# Pairing a Greasy Helical Face with a Charged Rim: A Minibinder for YtcD

The target is YtcD, an HTH-type transcriptional regulator from Bacteroidota; proteins of this family use a helix-turn-helix fold to bind DNA. The sequence shown may be only one domain of it. The binder is an 88-residue helical minibinder. Structures and binding changes alike were computed by a model that judges predicted interfaces; nothing here was measured.

Target sequence: MDDALFVVGGKWKLRVMIAVLSGHVRFNELQRTIAGISARVLSSELKDLEENGLVKRVVHVNQKPVVVEYLPTEYSKTLKEVIAPLAQWGANHKKRIMKGT

Starting binder sequence: SKKVKELIKQFKKLVKKALEKLEKHPDDPEVLEAILKFVKKKAKERLKEELEEVEDEETRKKIKVIGKLAGLAVEDLLEIIKEERKKN

This is the structural model for those sequences.
Amino acid sequence: MDDALFVVGGKWKLRVMIAVLSGHVRFNELQRTIAGISARVLSSELKDLEENGLVKRVVHVNQKPVVVEYLPTEYSKTLKEVIAPLAQWGANHKKRIMKGT
Amino acid sequence: SKKVKELIKQFKKLVKKALEKLEKHPDDPEVLEAILKFVKKKAKERLKEELEEVEDEETRKKIKVIGKLAGLAVEDLLEIIKEERKKN
């Protein structure tokens, strides 16, 4: 259990989740926002997050052109309250280190 | 669903306490690393406890992914601090 719960790797999953929580809802927008991610990896991570109830894929078939959106769920919105303060502290700490260098 | 929400609530509480401690020691990377390792350890313990109470496979999967995302967020911070310590 221990290793499986905090496995090193999967760096893209957190980045994809953060991008969706930040309001980037279309595939090409998500790909532009996450530097270096391939379309194949982005698609795979979105599918995994959808299967686990953290992202909702919505297809608007009546629009021209057809629109697909990737939206946060209730669970991922509340998870943002865990992730966002940590990310903010990290960003602030990086700025402090750079000023001291 | 209720178990998922409870885990997230426990993680929020743990993170709040951790940030308070991190803010008290902003210039001591050894202490910062120790705090983050402790947070990671406590998060793992809470995840294990919640999984022992849940038998529904779909709910267990959600709990595991949420735990993985929280762990990755802490690991990002640990990586920043470990790089800082290498330069010093």

The site poses a mixed chemical problem. Target residues L14, M17, L54, L79, V82, L86 and W89 offer apolar surface, with Y75 adding an aromatic ring that also carries a hydroxyl. Around them lie acids (D48, E74, E81) and bases (K11, K13, R15, K94, R96). A binder must cover the greasy part without stranding charges at its edge. In the starting design, helices 1 and 3 do most of this work, while helix 2 adds a contact from L32 to target W89.

## K5->P + L22->F + D76->Q

In helix 1 of the starting design, K5 formed a salt bridge with target E74 and touched Y75, while L22 lay against W89. In helix 3, D76 paired with target R15. The triple variant is predicted to bind far more weakly, so the starting design remained the incumbent. P5 lost its target contacts, F22 kept W89, and Q76 hydrogen-bonded to the backbone of G10 and K11 instead of pairing with R15. The loss of two salt bridges probably contributed, although the whole pose also shifted.

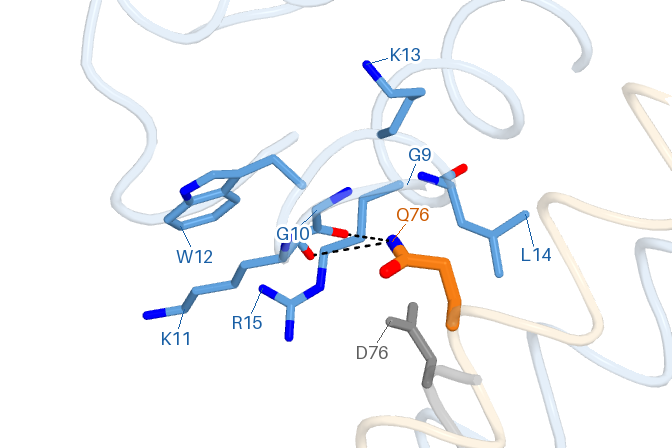
Close-up of D76->Q near target K11, L14 and R15, with the old side chain gray, the new one orange and target residues blue. Dashes in these pictures mark polar contacts in a single prediction; the discussion ignores those that don't recur across predictions.

## L32->Y + L47->V + V65->F

L32, in helix 2, touched target W89; L47, in the same helix, had no steady contact. V65, in helix 3, met target N52 and L54. Predicted affinity decreases greatly with this combination, and the incumbent stayed. Y32 reached H93 as well as W89, V47 came only marginally near L5 and F6, and F65 spread over K13, D48, L49, N52 and L54. More contacts did not bring stronger predicted binding, and the contacts do not explain why.

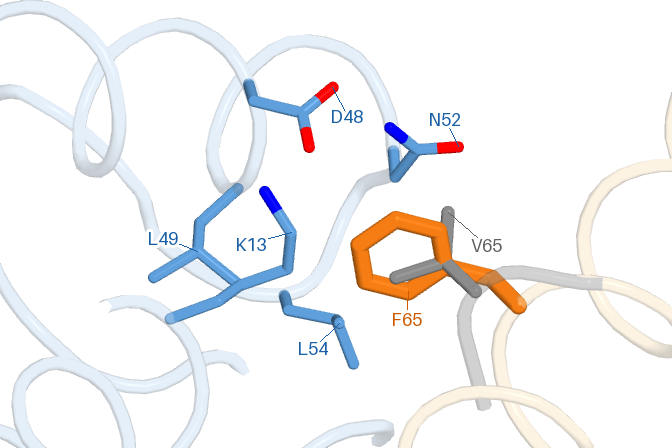
Close-up of V65->F beside target K13, D48, L49, N52 and L54.

## L72->T + D76->E

Both residues sit in helix 3. L72 touched target G10 and L14, and D76 made the salt bridge with R15. This variant is a better predicted binder, and both substitutions were carried forward in the new incumbent. T72 kept its neighbors and added K11; E76 kept the R15 salt bridge. Nearby, binder E79 gained a salt bridge with target K11. That added charge pairing may have helped, but the two substitutions were not separated.

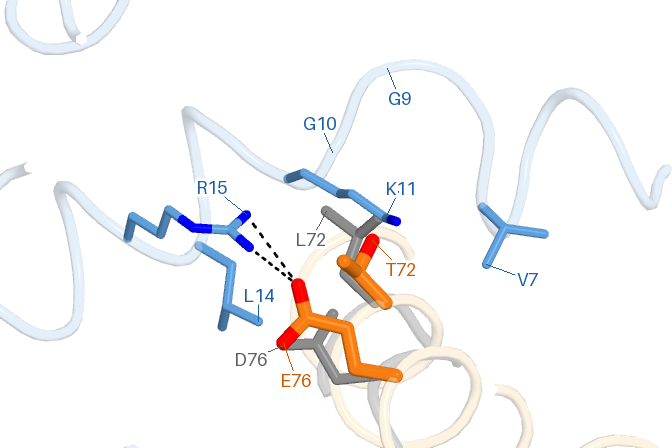
Close-up of L72->T and D76->E near target G10, K11, L14 and R15.

## L47->M + L51->Q

These helix 2 positions lie near the target's first helix. In the incumbent, L47 touched F6 and L51 came only loosely near L5. Predicted binding is about the same, and the incumbent was kept. M47 still covered F6, while Q51 had no steady contact. One apolar side chain replaced another at 47, and little was at stake at 51, which fits the flat result.

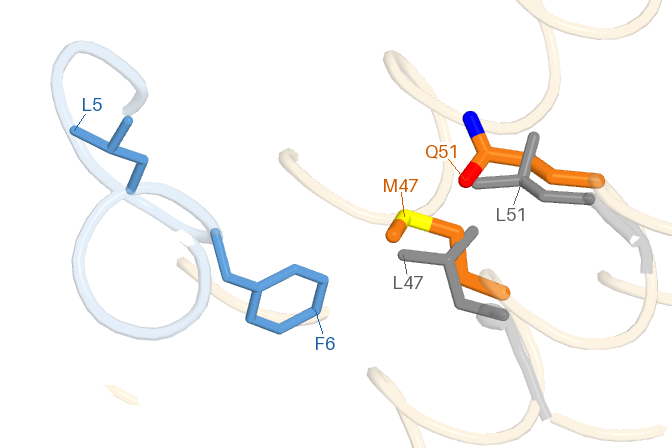
Close-up of L47->M and L51->Q near target L5 and F6.

## L22->K + D27->S + E84->R

L22 covered target W89 from helix 1, D27 sat in a loop at the fringe of R96, and E84, in helix 3, hydrogen-bonded to H93 and touched I97. The variant is predicted to weaken binding severely; the incumbent did not change. The model could not place the new side chains reliably, so no replacement contacts can be described. Putting a charged lysine where leucine had met an aromatic ring is one plausible cost among three changes.

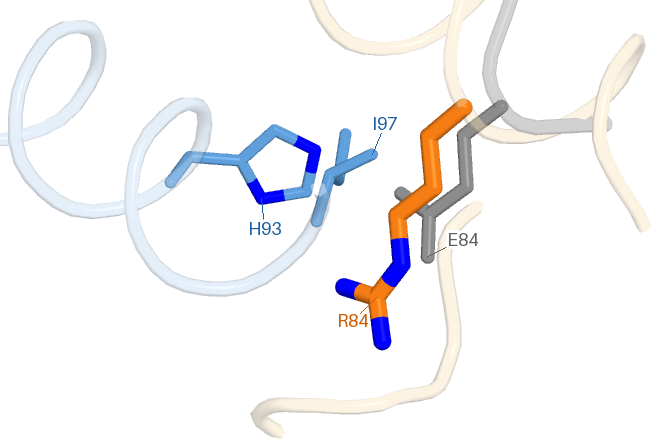
Close-up of E84->R near target H93 and I97.

## A43->E + E75->K + E76->R

A43, in helix 2, touched target F6. In helix 3, E75 lay against V7 and E76 held the salt bridge with R15. Predicted binding is far weaker with the three together, leaving the incumbent in place. No dependable arrangement emerged for the new residues. Since R76 carries the same charge as target R15, repulsion may have contributed, but its share cannot be isolated.

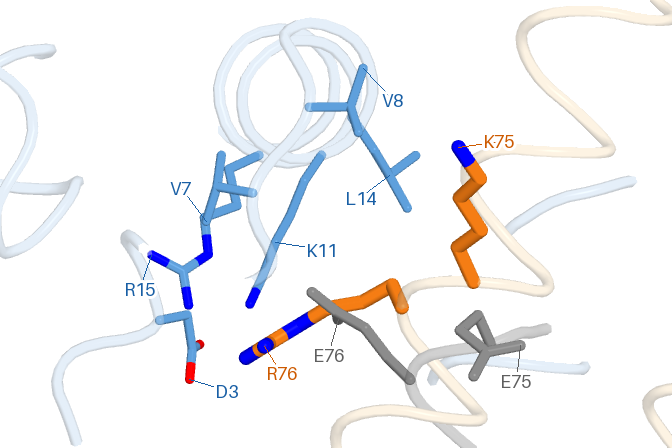
Close-up of E76->R and E75->K near target V7, K11, L14 and R15.

## V4->F + L19->W + K64->F

V4 and L19 belong to helix 1, where they touched target Y75 and the P85/W89 pair respectively. K64, in helix 3, lay against target L5. The combination is a far poorer predicted binder, and the incumbent held. With no reliable placement for any of the three aromatic replacements, the contacts offer no explanation. Added bulk is a possible difficulty, not a demonstrated one.

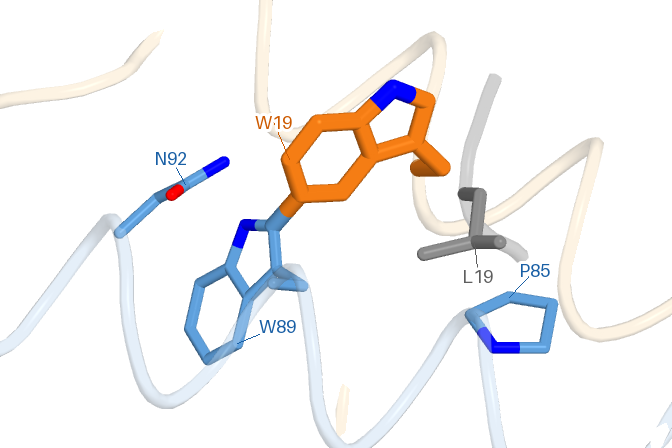
Close-up of L19->W near target P85, W89 and N92.

## L69->R + A70->L + E84->K

All three positions are in helix 3. L69 covered target K13, L14, M17 and L79; A70 came only loosely near V82; E84 hydrogen-bonded to H93 and touched I97. Predicted affinity falls sharply, so nothing was carried forward. R69 formed a salt bridge with D48 but gave up K13, L14 and M17. L70 met I83, and K84 kept I97 without the H93 hydrogen bond. The charge gained at 69 probably did not repay the apolar cover lost there, though the other changes may share the cost.

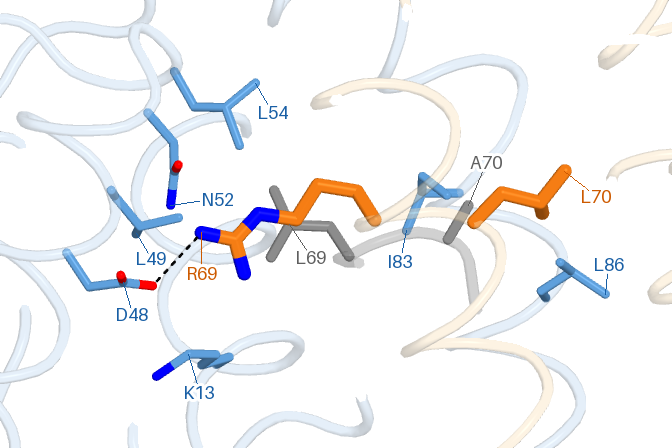
Close-up of L69->R and A70->L near target K13, D48, L54, I83 and L86.

## F11->L + I66->R + E76->D

F11, in helix 1, touched target V82. In helix 3, I66 rested on L54 and L79, and E76 paired with R15. This variant is predicted to weaken binding by a large margin, and the incumbent stayed. L11 retained V82. R66 hydrogen-bonded to the backbone of N52 and touched L54 and Y75, but lost L79. D76 no longer reached R15, keeping only a marginal approach to L14. Its shorter side chain may explain that lost salt bridge, one likely part of the decline.

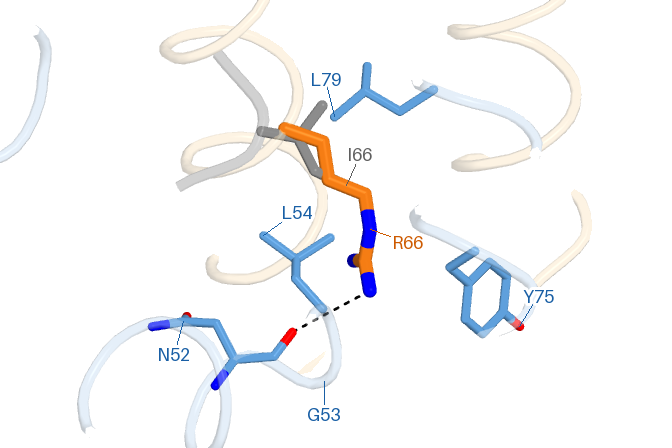
Close-up of I66->R near target N52, L54, Y75 and L79.

## L19->G + A43->I + E84->A

L19 touched target P85 and W89 from helix 1, A43 met F6 from helix 2, and E84 joined H93 by a hydrogen bond while touching I97. Predicted binding is far weaker for the combination, and the incumbent was retained. G19 made no steady contact, I43 kept F6, and A84 kept only I97. Glycine has no side chain to cover P85 and W89, a likely loss alongside that of the H93 hydrogen bond.

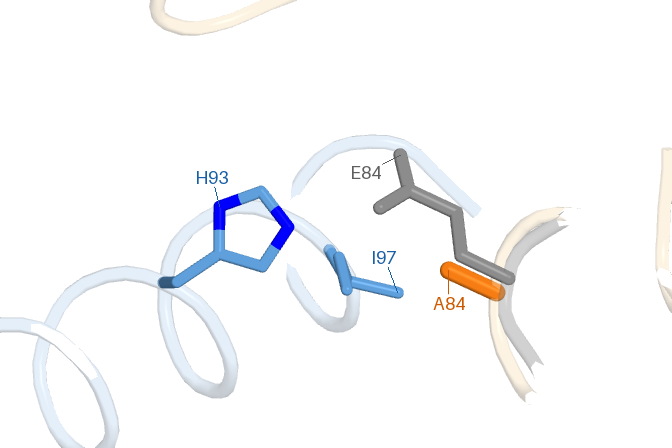
Close-up of E84->A near target H93 and I97.

## V4->M + L19->R

These two helix 1 residues touched target Y75 (V4) and P85 with W89 (L19). The pair is predicted to bind much more weakly, so the incumbent was unchanged. M4 preserved the Y75 contact, whereas R19 kept P85 and lost W89. Swapping an apolar side chain for a charged one beside this greasy patch is a plausible reason, although K5 and I66 also lost target contacts.

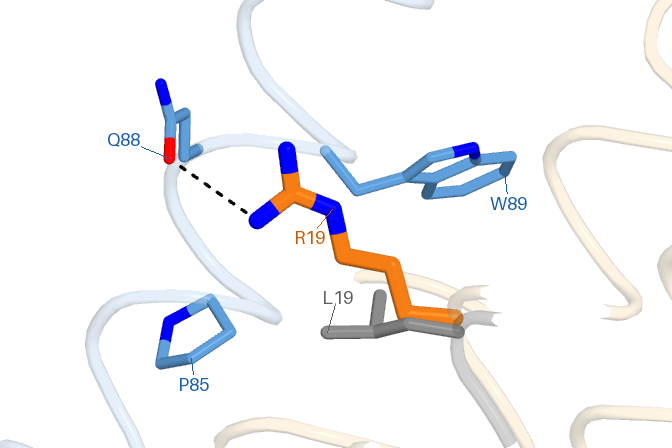
Close-up of L19->R near target P85, Q88 and W89.

## P26->E + I81->M

P26, in a loop, came only loosely near target H93 and R96. I81, in helix 3, touched W89 and H93. The variant is a poorer predicted binder, and the incumbent remained. Yet E26 gained a salt bridge with R96, and M81 kept both of its neighbors. The listed contacts do not account for the decline.

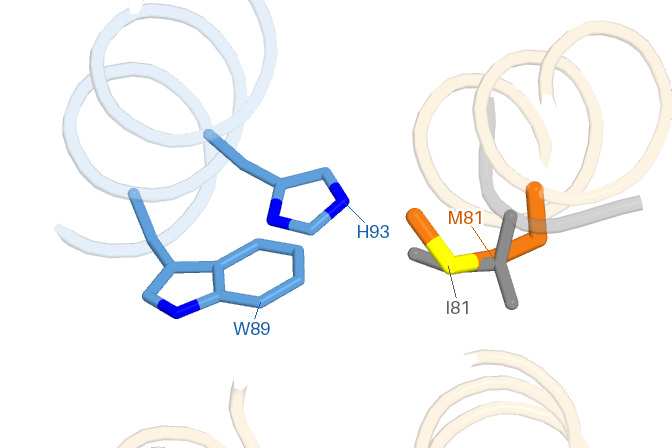
Close-up of I81->M near target W89 and H93.

## F11->M + L77->G + I81->V

F11 touched target V82 from helix 1; in helix 3, L77 covered L86 and W89, and I81 met W89 and H93. Predicted affinity decreases, and the incumbent stood. M11 kept V82, but G77 lost L86 and came only marginally near W89, while V81 lost H93. Reduced apolar cover at 77 and 81 is a reasonable inference, with neither change tested alone.

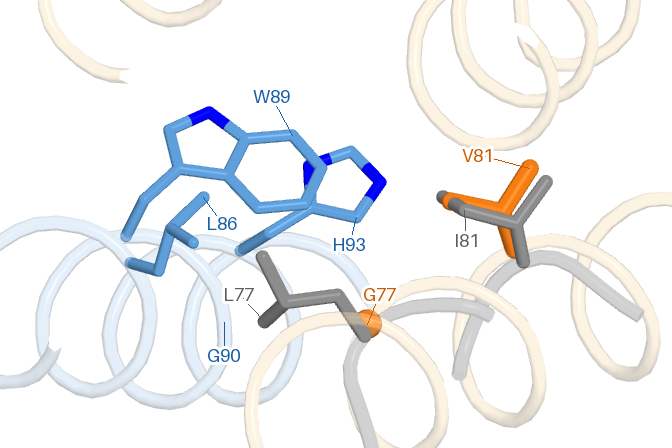
Close-up of I81->V and L77->G near target L86, W89, G90 and H93.

## K5->W + I8->L + A43->I

In the incumbent, K5 touched target Y75 and I8 touched T78, both from helix 1, while A43 met F6 from helix 2. Predicted binding is stronger, and all three substitutions were carried forward. W5 covered E74, Y75 and T78; L8 reached Y75 and L79 as well as T78; I43 stayed on F6. Broader apolar and aromatic cover around Y75 probably helped, though the credit cannot be divided among the three.

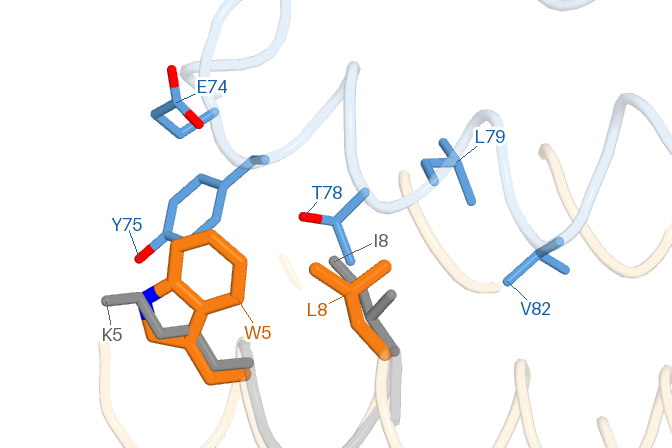
Close-up of I8->L and K5->W near target E74, Y75, T78 and L79.

## L32->V + V65->H + L77->Y

L32, in helix 2, touched target W89. In helix 3, V65 met N52 and L54, while L77 covered L86 and W89. Against the new incumbent, this variant is predicted to weaken binding greatly, so it was not adopted. V32 held W89. H65 hydrogen-bonded to D48 and N52 but lost L54; Y77 kept L86, gained A87 and G90, and lost W89. The new polar contacts at 65 may not have offset the lost apolar ones, but three changes are entangled.

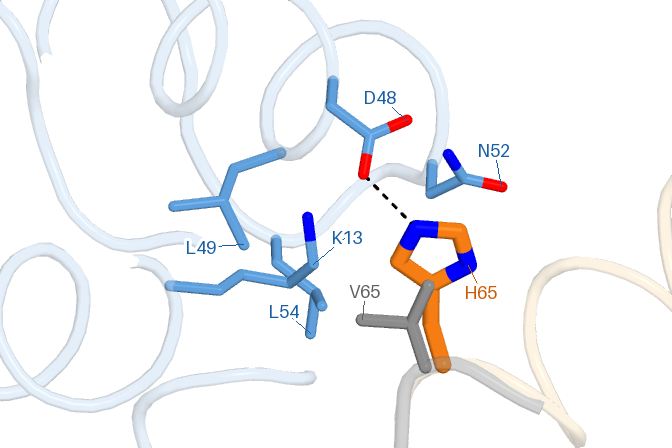
Close-up of V65->H near target K13, D48, N52 and L54.

## L69->M + E76->N

L69, in helix 3, covered target K13, L14, M17 and L79; E76, one helical stretch further on, paired with R15. The double variant is a poorer predicted binder, and the incumbent was kept. M69 preserved every one of its contacts, whereas N76 only came near L14. Asparagine is neutral and cannot form the salt bridge with R15, a likely contributor. K68 also lost its hydrogen bond to the backbone of V8.

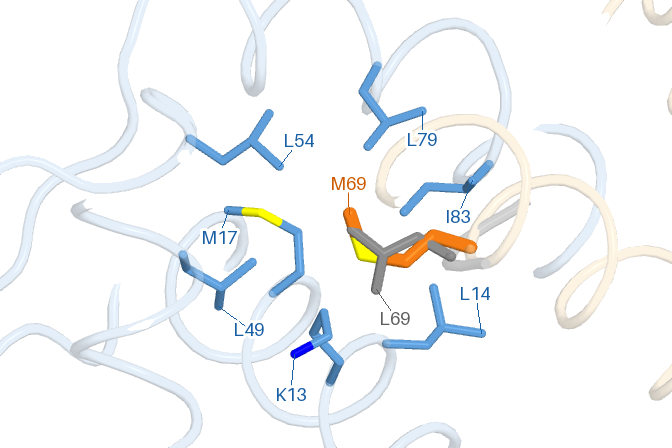
Close-up of L69->M near target K13, L14, M17 and L79.

## V4->W + L19->W + V74->S

V4 touched target Y75 and L19 touched P85 and W89, both from helix 1; V74, in helix 3, sat at the margin of L86. Predicted binding is far weaker, and the incumbent stayed. None of the new side chains could be placed with any assurance. Their contacts therefore cannot explain the drop.

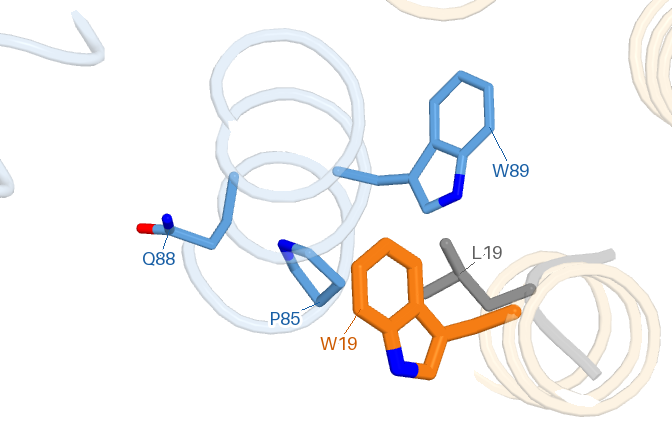
Close-up of L19->W near target P85, Q88 and W89.

## L36->K + K61->L

L36, in helix 2, lay at the edge of target W89, and K61, in helix 3, at the edge of N52. The variant is predicted to bind far less strongly, so the incumbent was unchanged. The model again gave no trustworthy positions for the replacements. A charge added near W89 may be unfavorable, but this remains a guess.

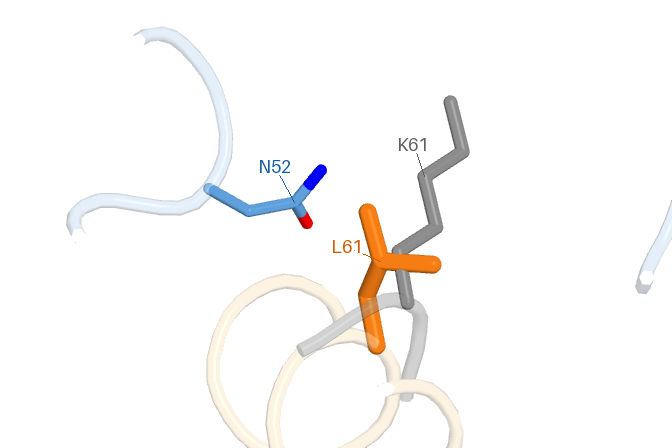
Close-up of K61->L near target N52.

## The overall best

The best design combined L72->T + D76->E with K5->W + I8->L + A43->I. It is predicted to bind far more strongly than the starting design.

Final binder sequence: SKKVWELLKQFKKLVKKALEKLEKHPDDPEVLEAILKFVKKKIKERLKEELEEVEDEETRKKIKVIGKLAGTAVEELLEIIKEERKKN

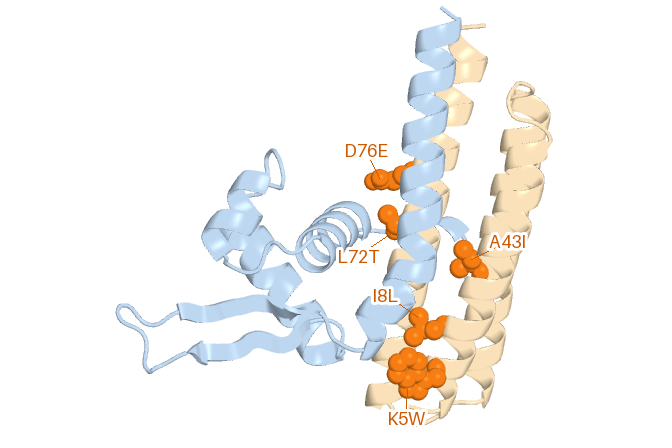
The whole final complex, with the target pale blue, the binder pale orange and the side chains that differ from the start as orange spheres.

## What this target wants from a binder

The predictions favor an apolar core on helices 1 and 3. Leucine at 19 meets target P85 and W89; tryptophan, glycine and arginine there all appeared in much weaker predicted variants, though always with other changes. Leucines at 22 and 77 also serve W89, and leucine at 69 covers L14, M17 and L79. Isoleucine at 81 adds to the W89 and H93 contacts. Around target Y75, the favored set is V4, W5 and L8, with W5 and L8 supported only as part of a triple change.

At the rim, the predictions favor acids facing bases. Glutamate at 76 pairs with target R15, and every departure from it, to arginine, aspartate or asparagine, came in a weaker predicted variant. E79 can pair with K11, and E84 hydrogen-bonds to H93; arginine, lysine and alanine at 84 all accompanied large predicted losses. On helix 2, apolar residues at 43 and 47 suit target F6, where the choice at 47 seems more forgiving.

The predictions advise against placing charge in the greasy center, stripping side chains from it, or reversing charge opposite R15. They also caution against counting contacts alone: V65->F and P26->E each gained some within variants that were predicted to bind more weakly. Because nearly every lesson comes from combined substitutions, each is best treated as a hypothesis to test one change at a time.